The target was bacterial 7,8-dihydroneopterin aldolase.

Target sequence: MDKVFIRGLEVLTTIGVYEWEKGIRQKLCFDLEMGFDNRPAAATDDINLALDYATLSRKICDHASSKVVELVETMAEQVAMLILADERVQWVKVTLTKPGAVPNAAGVGVEILRHRTPAASAC

Starting nanobody (VHH) binder, numbered sequentially: QVQLQESGGGLVQPGGSLRLSCAASGSTFSSSFLGWYRQAPGKQRELVAAIGSGGRAAYADSVKGRFTISRDNAKNTVYLQMNSLKPEDTAVYYCTALVRADGLLYWGQGTQVTVSS

Co-folded model of the target and the binder:
């Protein structure tokens, strides 16, 4: 399966469990990989058959900046569900990094892998 | 494996309310991230609402303030309360479970919601 990726997508948002975190905005960095068959778009040079990563990036940024969640784990699951709304995306890997959360680390975060289930078989 | 069955769809007038239910069978419901998607004729499927195992919910902007997602882990059921319905909400609504243990997004069969006068 081919893939499309978005790397280094940065968003400022309110995230964290502590009260002091709720009064500030923190940078989140998304690295995304999406299972998507690029062959139809490549064969026809038709942008309508490609994954629209510009629109997807905007949706992810709008979602992440408008929500107050406590955990990066929750944000990652929500982003995965947003991406999997497009039935052409067969799987998504979401890597979400929160810089500055641990002394002496450049960042900490989560990486999740989620798949679309195959359509139920009639047989 | 998870099977999902939606109910509660139907015809309703603009401004009205409906409550969708989705019963889940199989393991790990309490640890799953649950959601409702919808697909209007000729449109791409969109995420409407999602709720994590701890009860934190997220909503599409188009439904925020009108729809409420909730879950009852004892009954293995997720709900979508839809208030102040508009014709634009007309769609097939799908219940989903993103199961942490296997990393798979499971889908129900869908239930039709029609908002018209």
């Amino acid at each position: 399966m081919d893939k499309v990726f978005i790397r280094g997508l940065e968003v400022l948002t309110t995230i964290g469990v502590y009260e002091w975190e709720k009064g500030i905005r923190q940078k989140l960095c998304f690295d995304l990989e999406m299972g998507f068959d690029n062959r139809p778009a490549a064969a026809t040079d038709d942008i309508n058959l490609a994954l629209d990563y510009a629109t997807l990036s905007r949706k992810i940024c709008d979602h992440a900046s408008s929500k107050v969640v406590e955990l990066v784990e929750t944000m990652a699951e929500q982003v995965a569900m947003l991406i999997l709304a497009d039935e052409r995306v067969q799987w998504v890997k979401v890597t979400l990094t929160k810089p500055g959360a641990v002394p002496n680390a450049a960042g900490v975060g989560v990486e999740i892998l989620r798949h679309r289930t195959p359509a139920a078989s009639a047989c | 494996q998870v099977q999902l069955q939606e109910s509660g769809g139907g015809l309703v007038q603009p401004g009205g309310s409906l409550r969708l239910s989705c019963a889940a069978s199989g393991s790990t419901f309490s640890s799953s991230f649950l959601g409702w998607y919808r697909q209007a004729p000729g449109k791409q499927r969109e995420l409407v609402a999602a709720i994590g195992s701890g009860g934190r919910a997220a909503y599409a902007d188009s439904v925020k303030g009108r729809f409420t997602i909730s879950r009852d882990n004892a009954k293995n059921t997720v709900y979508l309360q839809m208030n102040s319905l508009k014709p634009e909400d007309t769609a097939v609504y799908y219940c989903t479970a993103l199961v942490r243990a296997d990393g798979l997004l499971y889908w129900g069969q869908g239930t039709q919601v029609t908002v018209s006068s």

All structures and binding outcomes reported here were computed rather than measured.

## Variant 1: G103Y

In our computational screen, G103Y was predicted to weaken binding greatly. In the parent sequence (the best design at each step), G103 of CDR3 formed a backbone-to-backbone hydrogen bond with target H115, a strand residue. The variant could not be placed reliably, possibly because such close backbone pairing left no room for a ring.

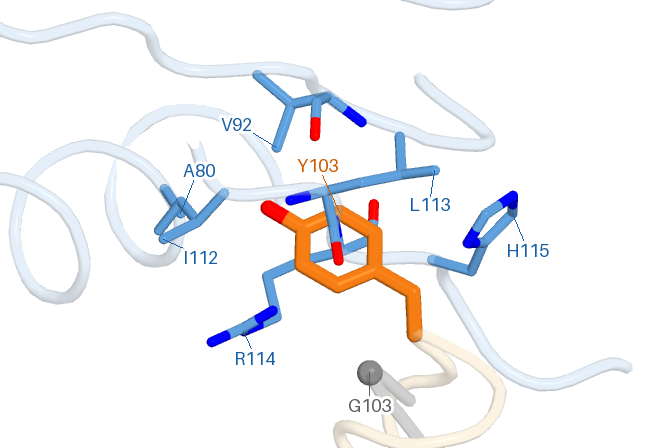
G103Y overlaid on the parent pose, with the old residue in gray, the new side chain in orange and target residues, including L113, R114 and H115, in blue. Only one of the repeated predictions is pictured each time, with dashes for its possible hydrogen bonds; a bond that most other predictions lack is treated as absent in the text.

## Variant 2: A101S

The A101S variant was predicted to engage the target about as strongly as the parent sequence did. Neither alanine nor serine made a persistent target contact from this CDR3 position, and the parent was retained.

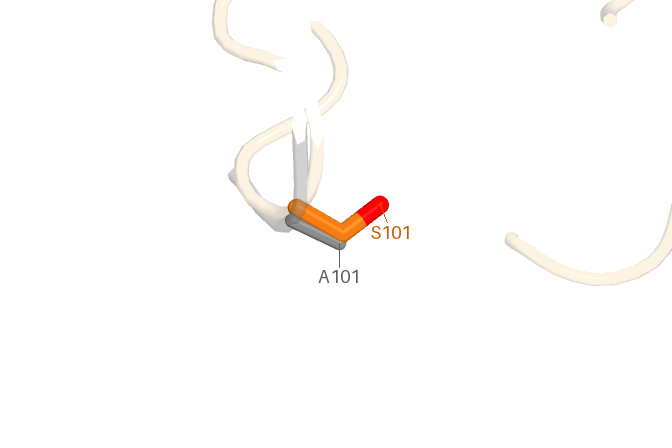
A101S, with no target residue near enough to be drawn.

## Variant 3: L98Q

When it came to L98Q, predicted binding became far worse. Binder L98 in CDR3 had rested against target R114, whereas the variant had no dependable pose. Glutamine is similar in size but polar, so the loss suggested that this site needed hydrophobic packing.

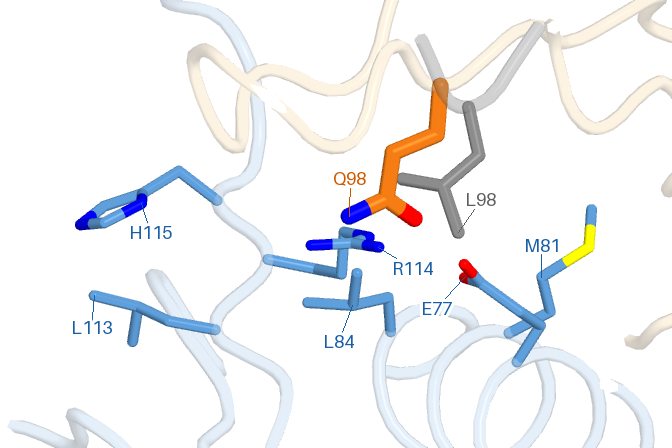
L98Q overlaid on the parent pose, near target E77, M81, L84 and R114.

## Variant 4: L34F

With L34F in the binder, the modelled complex was about as stable as before. Both side chains at this CDR1 position only grazed target M81. Elsewhere, binder F33 lost its packing against target Q78, and binder K64 no longer lay near the like-charged target K67. These changes may have offset each other, and the substitution was not kept.

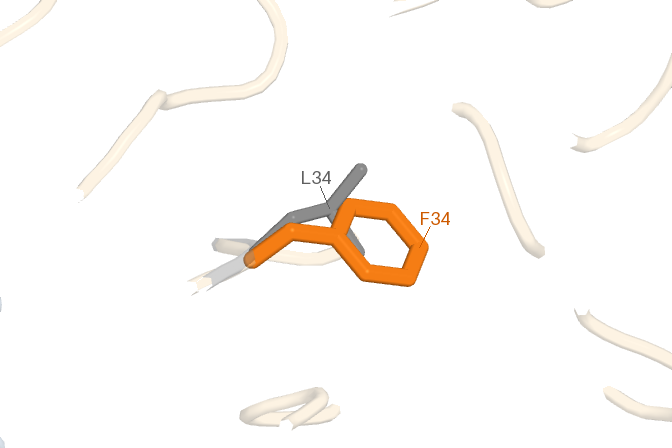
L34F, with no target residue within drawing range.

## Variant 5: G103V

The screen predicted that G103V would weaken binding severely. No reliable pose remained to show the backbone bond to target H115. Valine is much smaller than tyrosine, which suggested that even a modest branched side chain crowded the target strand.

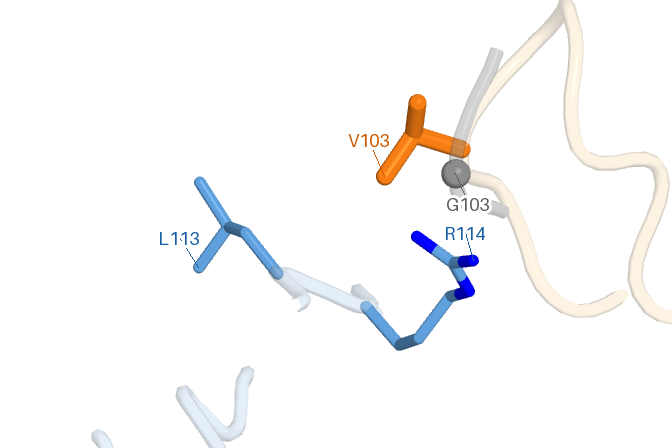
G103V overlaid on the parent pose, beside target L113 and R114.

## Variant 6: F33S+Y59R+L105Y+Y106F

The F33S+Y59R+L105Y+Y106F variant was predicted to engage the target far less strongly than the parent sequence did. Binder F33 in CDR1 had packed against target T74, E77, Q78 and M81, and the backbone of Y59 in CDR2 had hydrogen-bonded to target K67. In CDR3, L105 had contacted target L84 and paired its backbone with target H115 and T117, while binder Y106 lay against T117. Removing the F33 ring or enlarging L105 might have disrupted this packing, but the variant gave no trustworthy structure, and the four effects could not be separated.

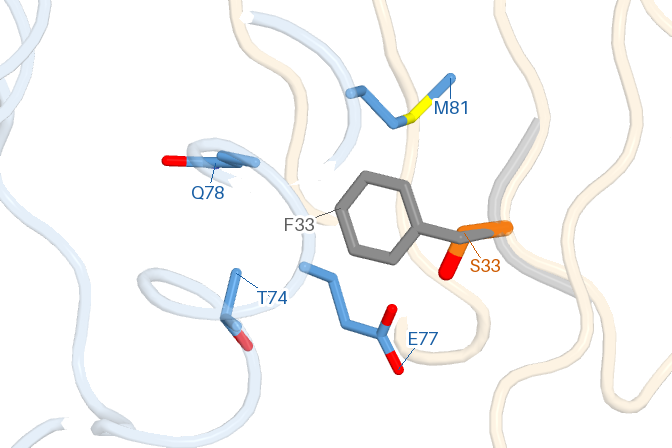
F33S overlaid on the parent pose, with target T74, E77, Q78 and M81.

## Variant 7: A58D+R100T+D102E+L104Y

For A58D+R100T+D102E+L104Y, predicted binding improved, and the variant became the parent sequence. In CDR2, A58 had packed against target Q78, whereas D58 lay against target K67 and formed a salt bridge with it. This gave a negative partner to a lysine that had started out near the positive binder K64.

In CDR3, R100 had brushed target R114, and T100 lightly touched both R114 and target E77, plausibly easing repulsion between two arginines. Binder E102, like D102, made no lasting contact, and Y104 preserved the leucine's packing against target H115 and T117. Binder L98 also gained contact with target M81. Better charge matching was a reasonable explanation, although no single substitution could be credited.

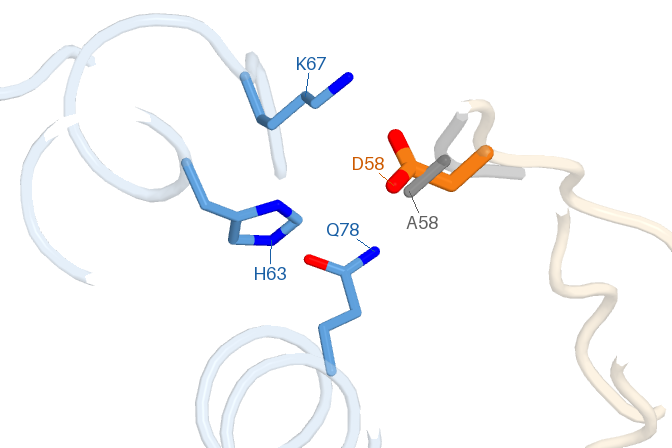
A58D with target H63, K67 and Q78.

## Variant 8: F33Y+T96Y+L98A+G103Y

Once the binder acquired F33Y+T96Y+L98A+G103Y, the complex was predicted to be far less stable. In the parent, binder F33 contacted target E77 and M81, binder T96 in CDR3 grazed M81, and binder L98 lay against M81 and target R114. No convincing pose emerged. G103Y had already been damaging alone and may have been sufficient, although shortening L98 probably also removed packing.

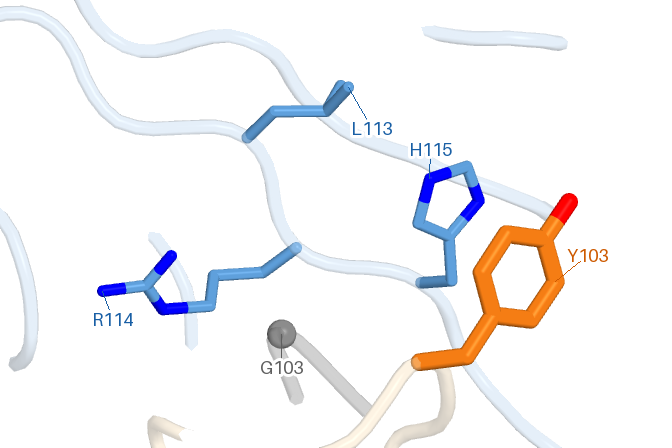
G103Y overlaid on the parent pose, next to target L113, R114 and H115.

## Variant 9: Y106V

In the screen, Y106V was predicted to weaken binding sharply. The tyrosine in CDR3 had packed against target T117, and the variant's placement was uncertain. A short, branched valine probably could not reproduce the reach and flat surface of the ring.

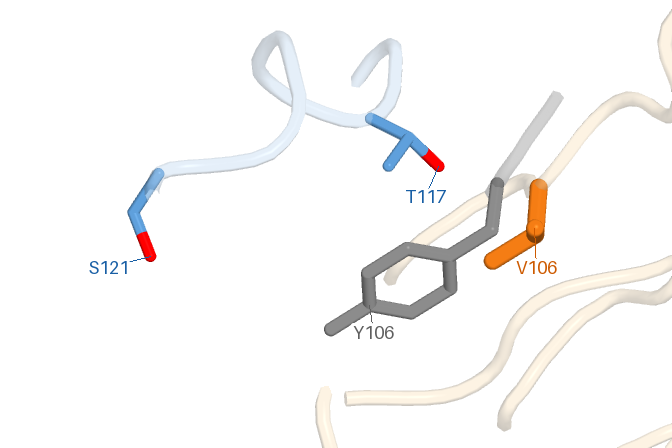
Y106V with target T117 and S121.

## Variant 10: L105Y

The L105Y variant was computed to engage the target much less strongly than the parent sequence did. Binder L105 had combined packing against target L84, on a helix, with backbone bonds to target H115 and T117. The variant lacked a credible pose, suggesting that the larger, more polar tyrosine did not fit beside the helix. This substitution alone could therefore have accounted for the loss in variant 6.

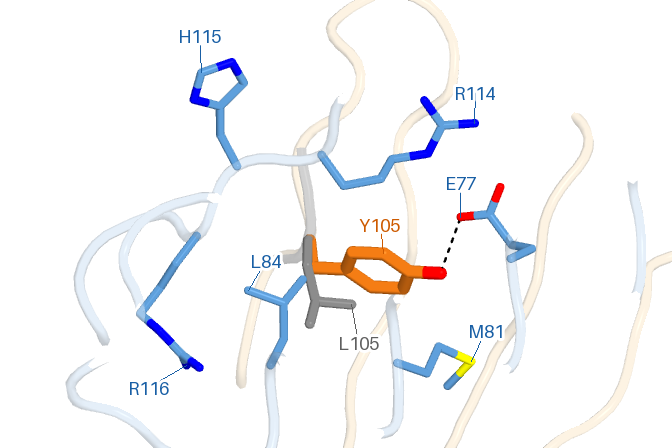
L105Y among target residues including M81, L84, R114 and H115.

## Variant 11: A101S

When it came to A101S in the updated parent sequence, predicted binding improved, and the substitution was carried forward. Neither residue contacted the target steadily, so the contacts did not explain the gain. The same change had been neutral in variant 2, and its effect may have depended on the neighbouring T100 and E102 since introduced into CDR3.

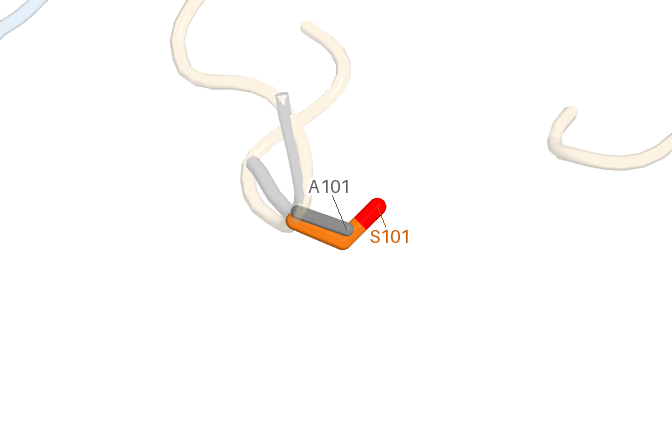
A101S, with no target residue close enough to appear.

## Variant 12: F33Y+T100S+G103D+Y104N

With F33Y+T100S+G103D+Y104N, the modelled complex was much less stable and had no well-defined pose. In the parent, binder F33 packed against target E77, binder T100 skimmed E77 and target R114, and binder Y104 covered target H115 and T117. G103D added a charged side chain at the backbone pairing with H115, while Y104N removed an aromatic surface. Either could have contributed, but neither was isolated.

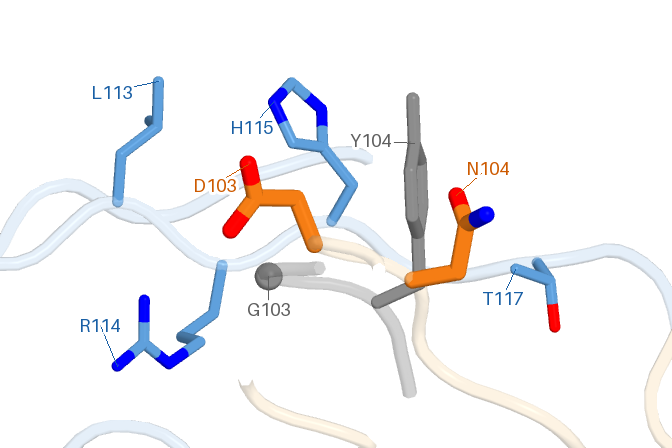
G103D+Y104N overlaid on the parent pose, with target L113, R114, H115 and T117.

## Variant 13: G103A

Our screen predicted that G103A would weaken binding greatly. Although alanine added only a methyl group where glycine had bonded to target H115, the binder could no longer be positioned with confidence. The site apparently either had no space for a side chain or required a backbone conformation that only glycine adopts easily.

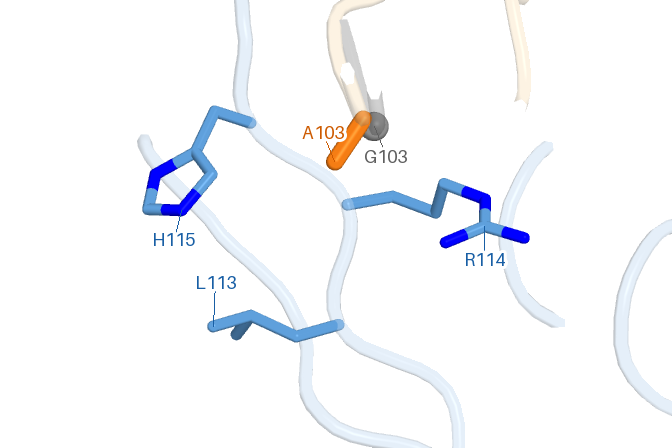
G103A beside target L113, R114 and H115.

## Variant 14: G103Y

The G103Y variant of the current parent sequence was predicted to engage the target far less strongly than that parent did. As in variant 1, replacing the glycine paired with target H115 left no reliable pose. The intervening substitutions had evidently not relaxed this constraint.

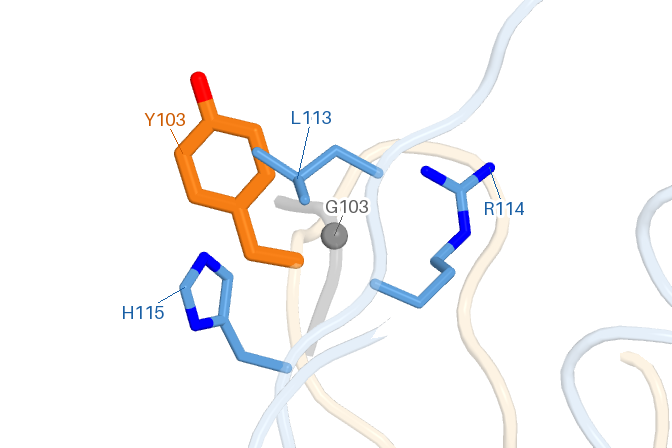
G103Y with target L113, R114 and H115.

## Variant 15: S53P

In the case of S53P, predicted binding improved, and the variant became the parent sequence. Neither residue at this CDR2 position made a sustained target contact, and binder framework residue Y37 lost its packing against target M81, so the contacts did not account for the result. Proline restricts backbone motion and may have steadied the loop.

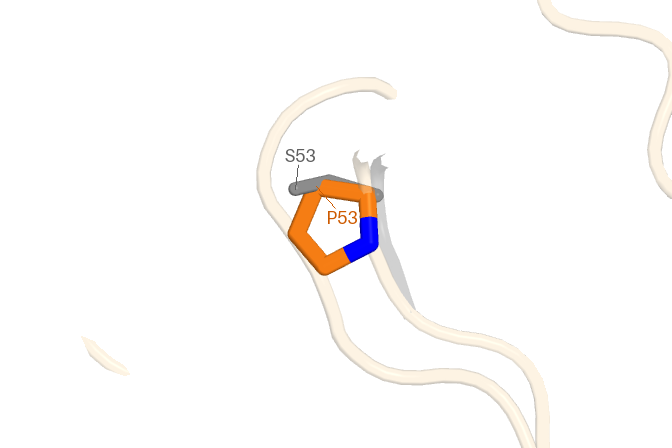
S53P, with no target residue near enough to be shown.

## Variant 16: T28S

After the binder acquired T28S, the complex was predicted to be about as stable as before. The substitution removed a methyl group from a CDR1 position that had no consistent target contact before or after. The parent sequence was retained.

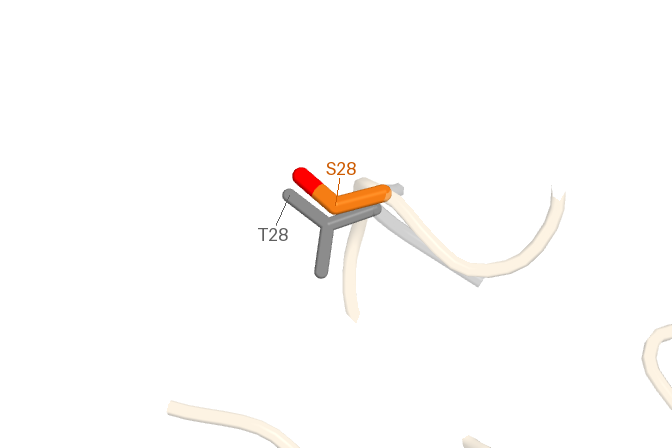
T28S, with no target residue in drawing range.

## Variant 17: F33Y+L98I+G103D+Y104F

In our computational screen, F33Y+L98I+G103D+Y104F was predicted to weaken binding severely. Binder F33 had contacted target E77, binder L98 had packed against target E77, M81 and R114, and binder Y104 had lain on target H115 and T117. The variant's pose was unresolved. The changes at those positions were conservative, making loss of the glycine paired with H115 the likeliest cause, though not a demonstrated one.

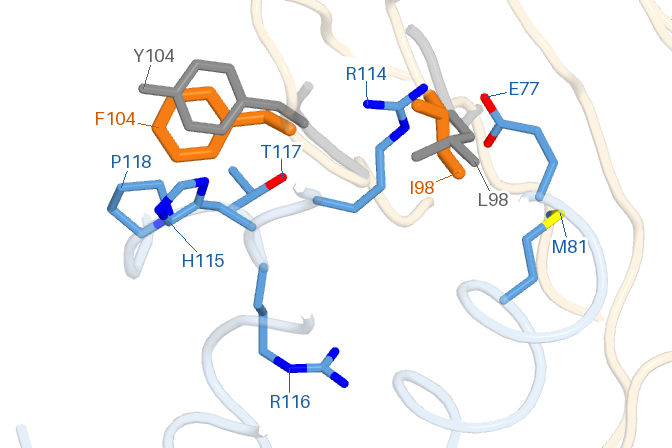
Y104F+L98I with target residues including E77, M81, R114, H115 and T117.

## Final design and target preferences

The best design carried S53P+A58D+R100T+A101S+D102E+L104Y. It was predicted to bind far better than the starting nanobody, with moderate confidence in the modelled interface.

Final sequence: QVQLQESGGGLVQPGGSLRLSCAASGSTFSSSFLGWYRQAPGKQRELVAAIGPGGRADYADSVKGRFTISRDNAKNTVYLQMNSLKPEDTAVYYCTALVTSEGYLYWGQGTQVTVSS

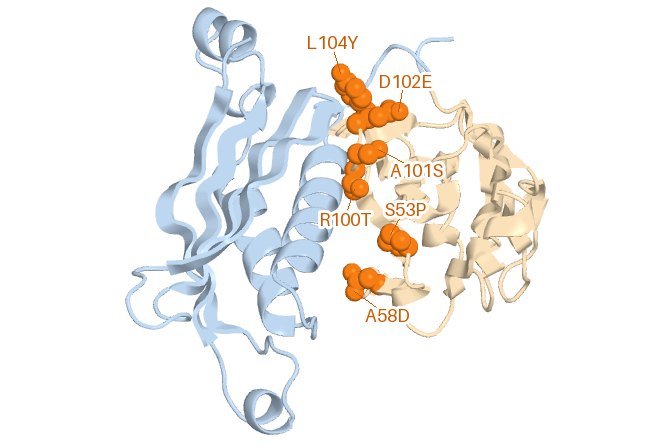
The final complex, with the target in pale blue, the binder in pale orange and side chains that differ from the start as orange spheres.

The predictions favored a CDR3 that paired its backbone with target H115 and T117 through binder G103 and L105. Around this pairing, they favored leucine at binder position 105 against target L84, leucine at 98 against target E77, M81 and R114, and tyrosine at 106 against target T117. Either leucine or tyrosine at binder position 104 packed against target H115 and T117. Binder F33, Y37, L47 and A50 covered the target helix from E77 to A85, although none was tested alone.

The favored combination also placed an acidic residue at binder position 58, opposite target K67, and a neutral threonine at 100, which finally packed against target E77 and R114. Binder P53 and S101 improved predicted binding without steady contacts of their own. The substitutions to avoid, according to the predictions, were a polar residue such as glutamine at binder position 98, a bulky tyrosine at 105, a short valine at 106, and every tested replacement of G103, down to alanine.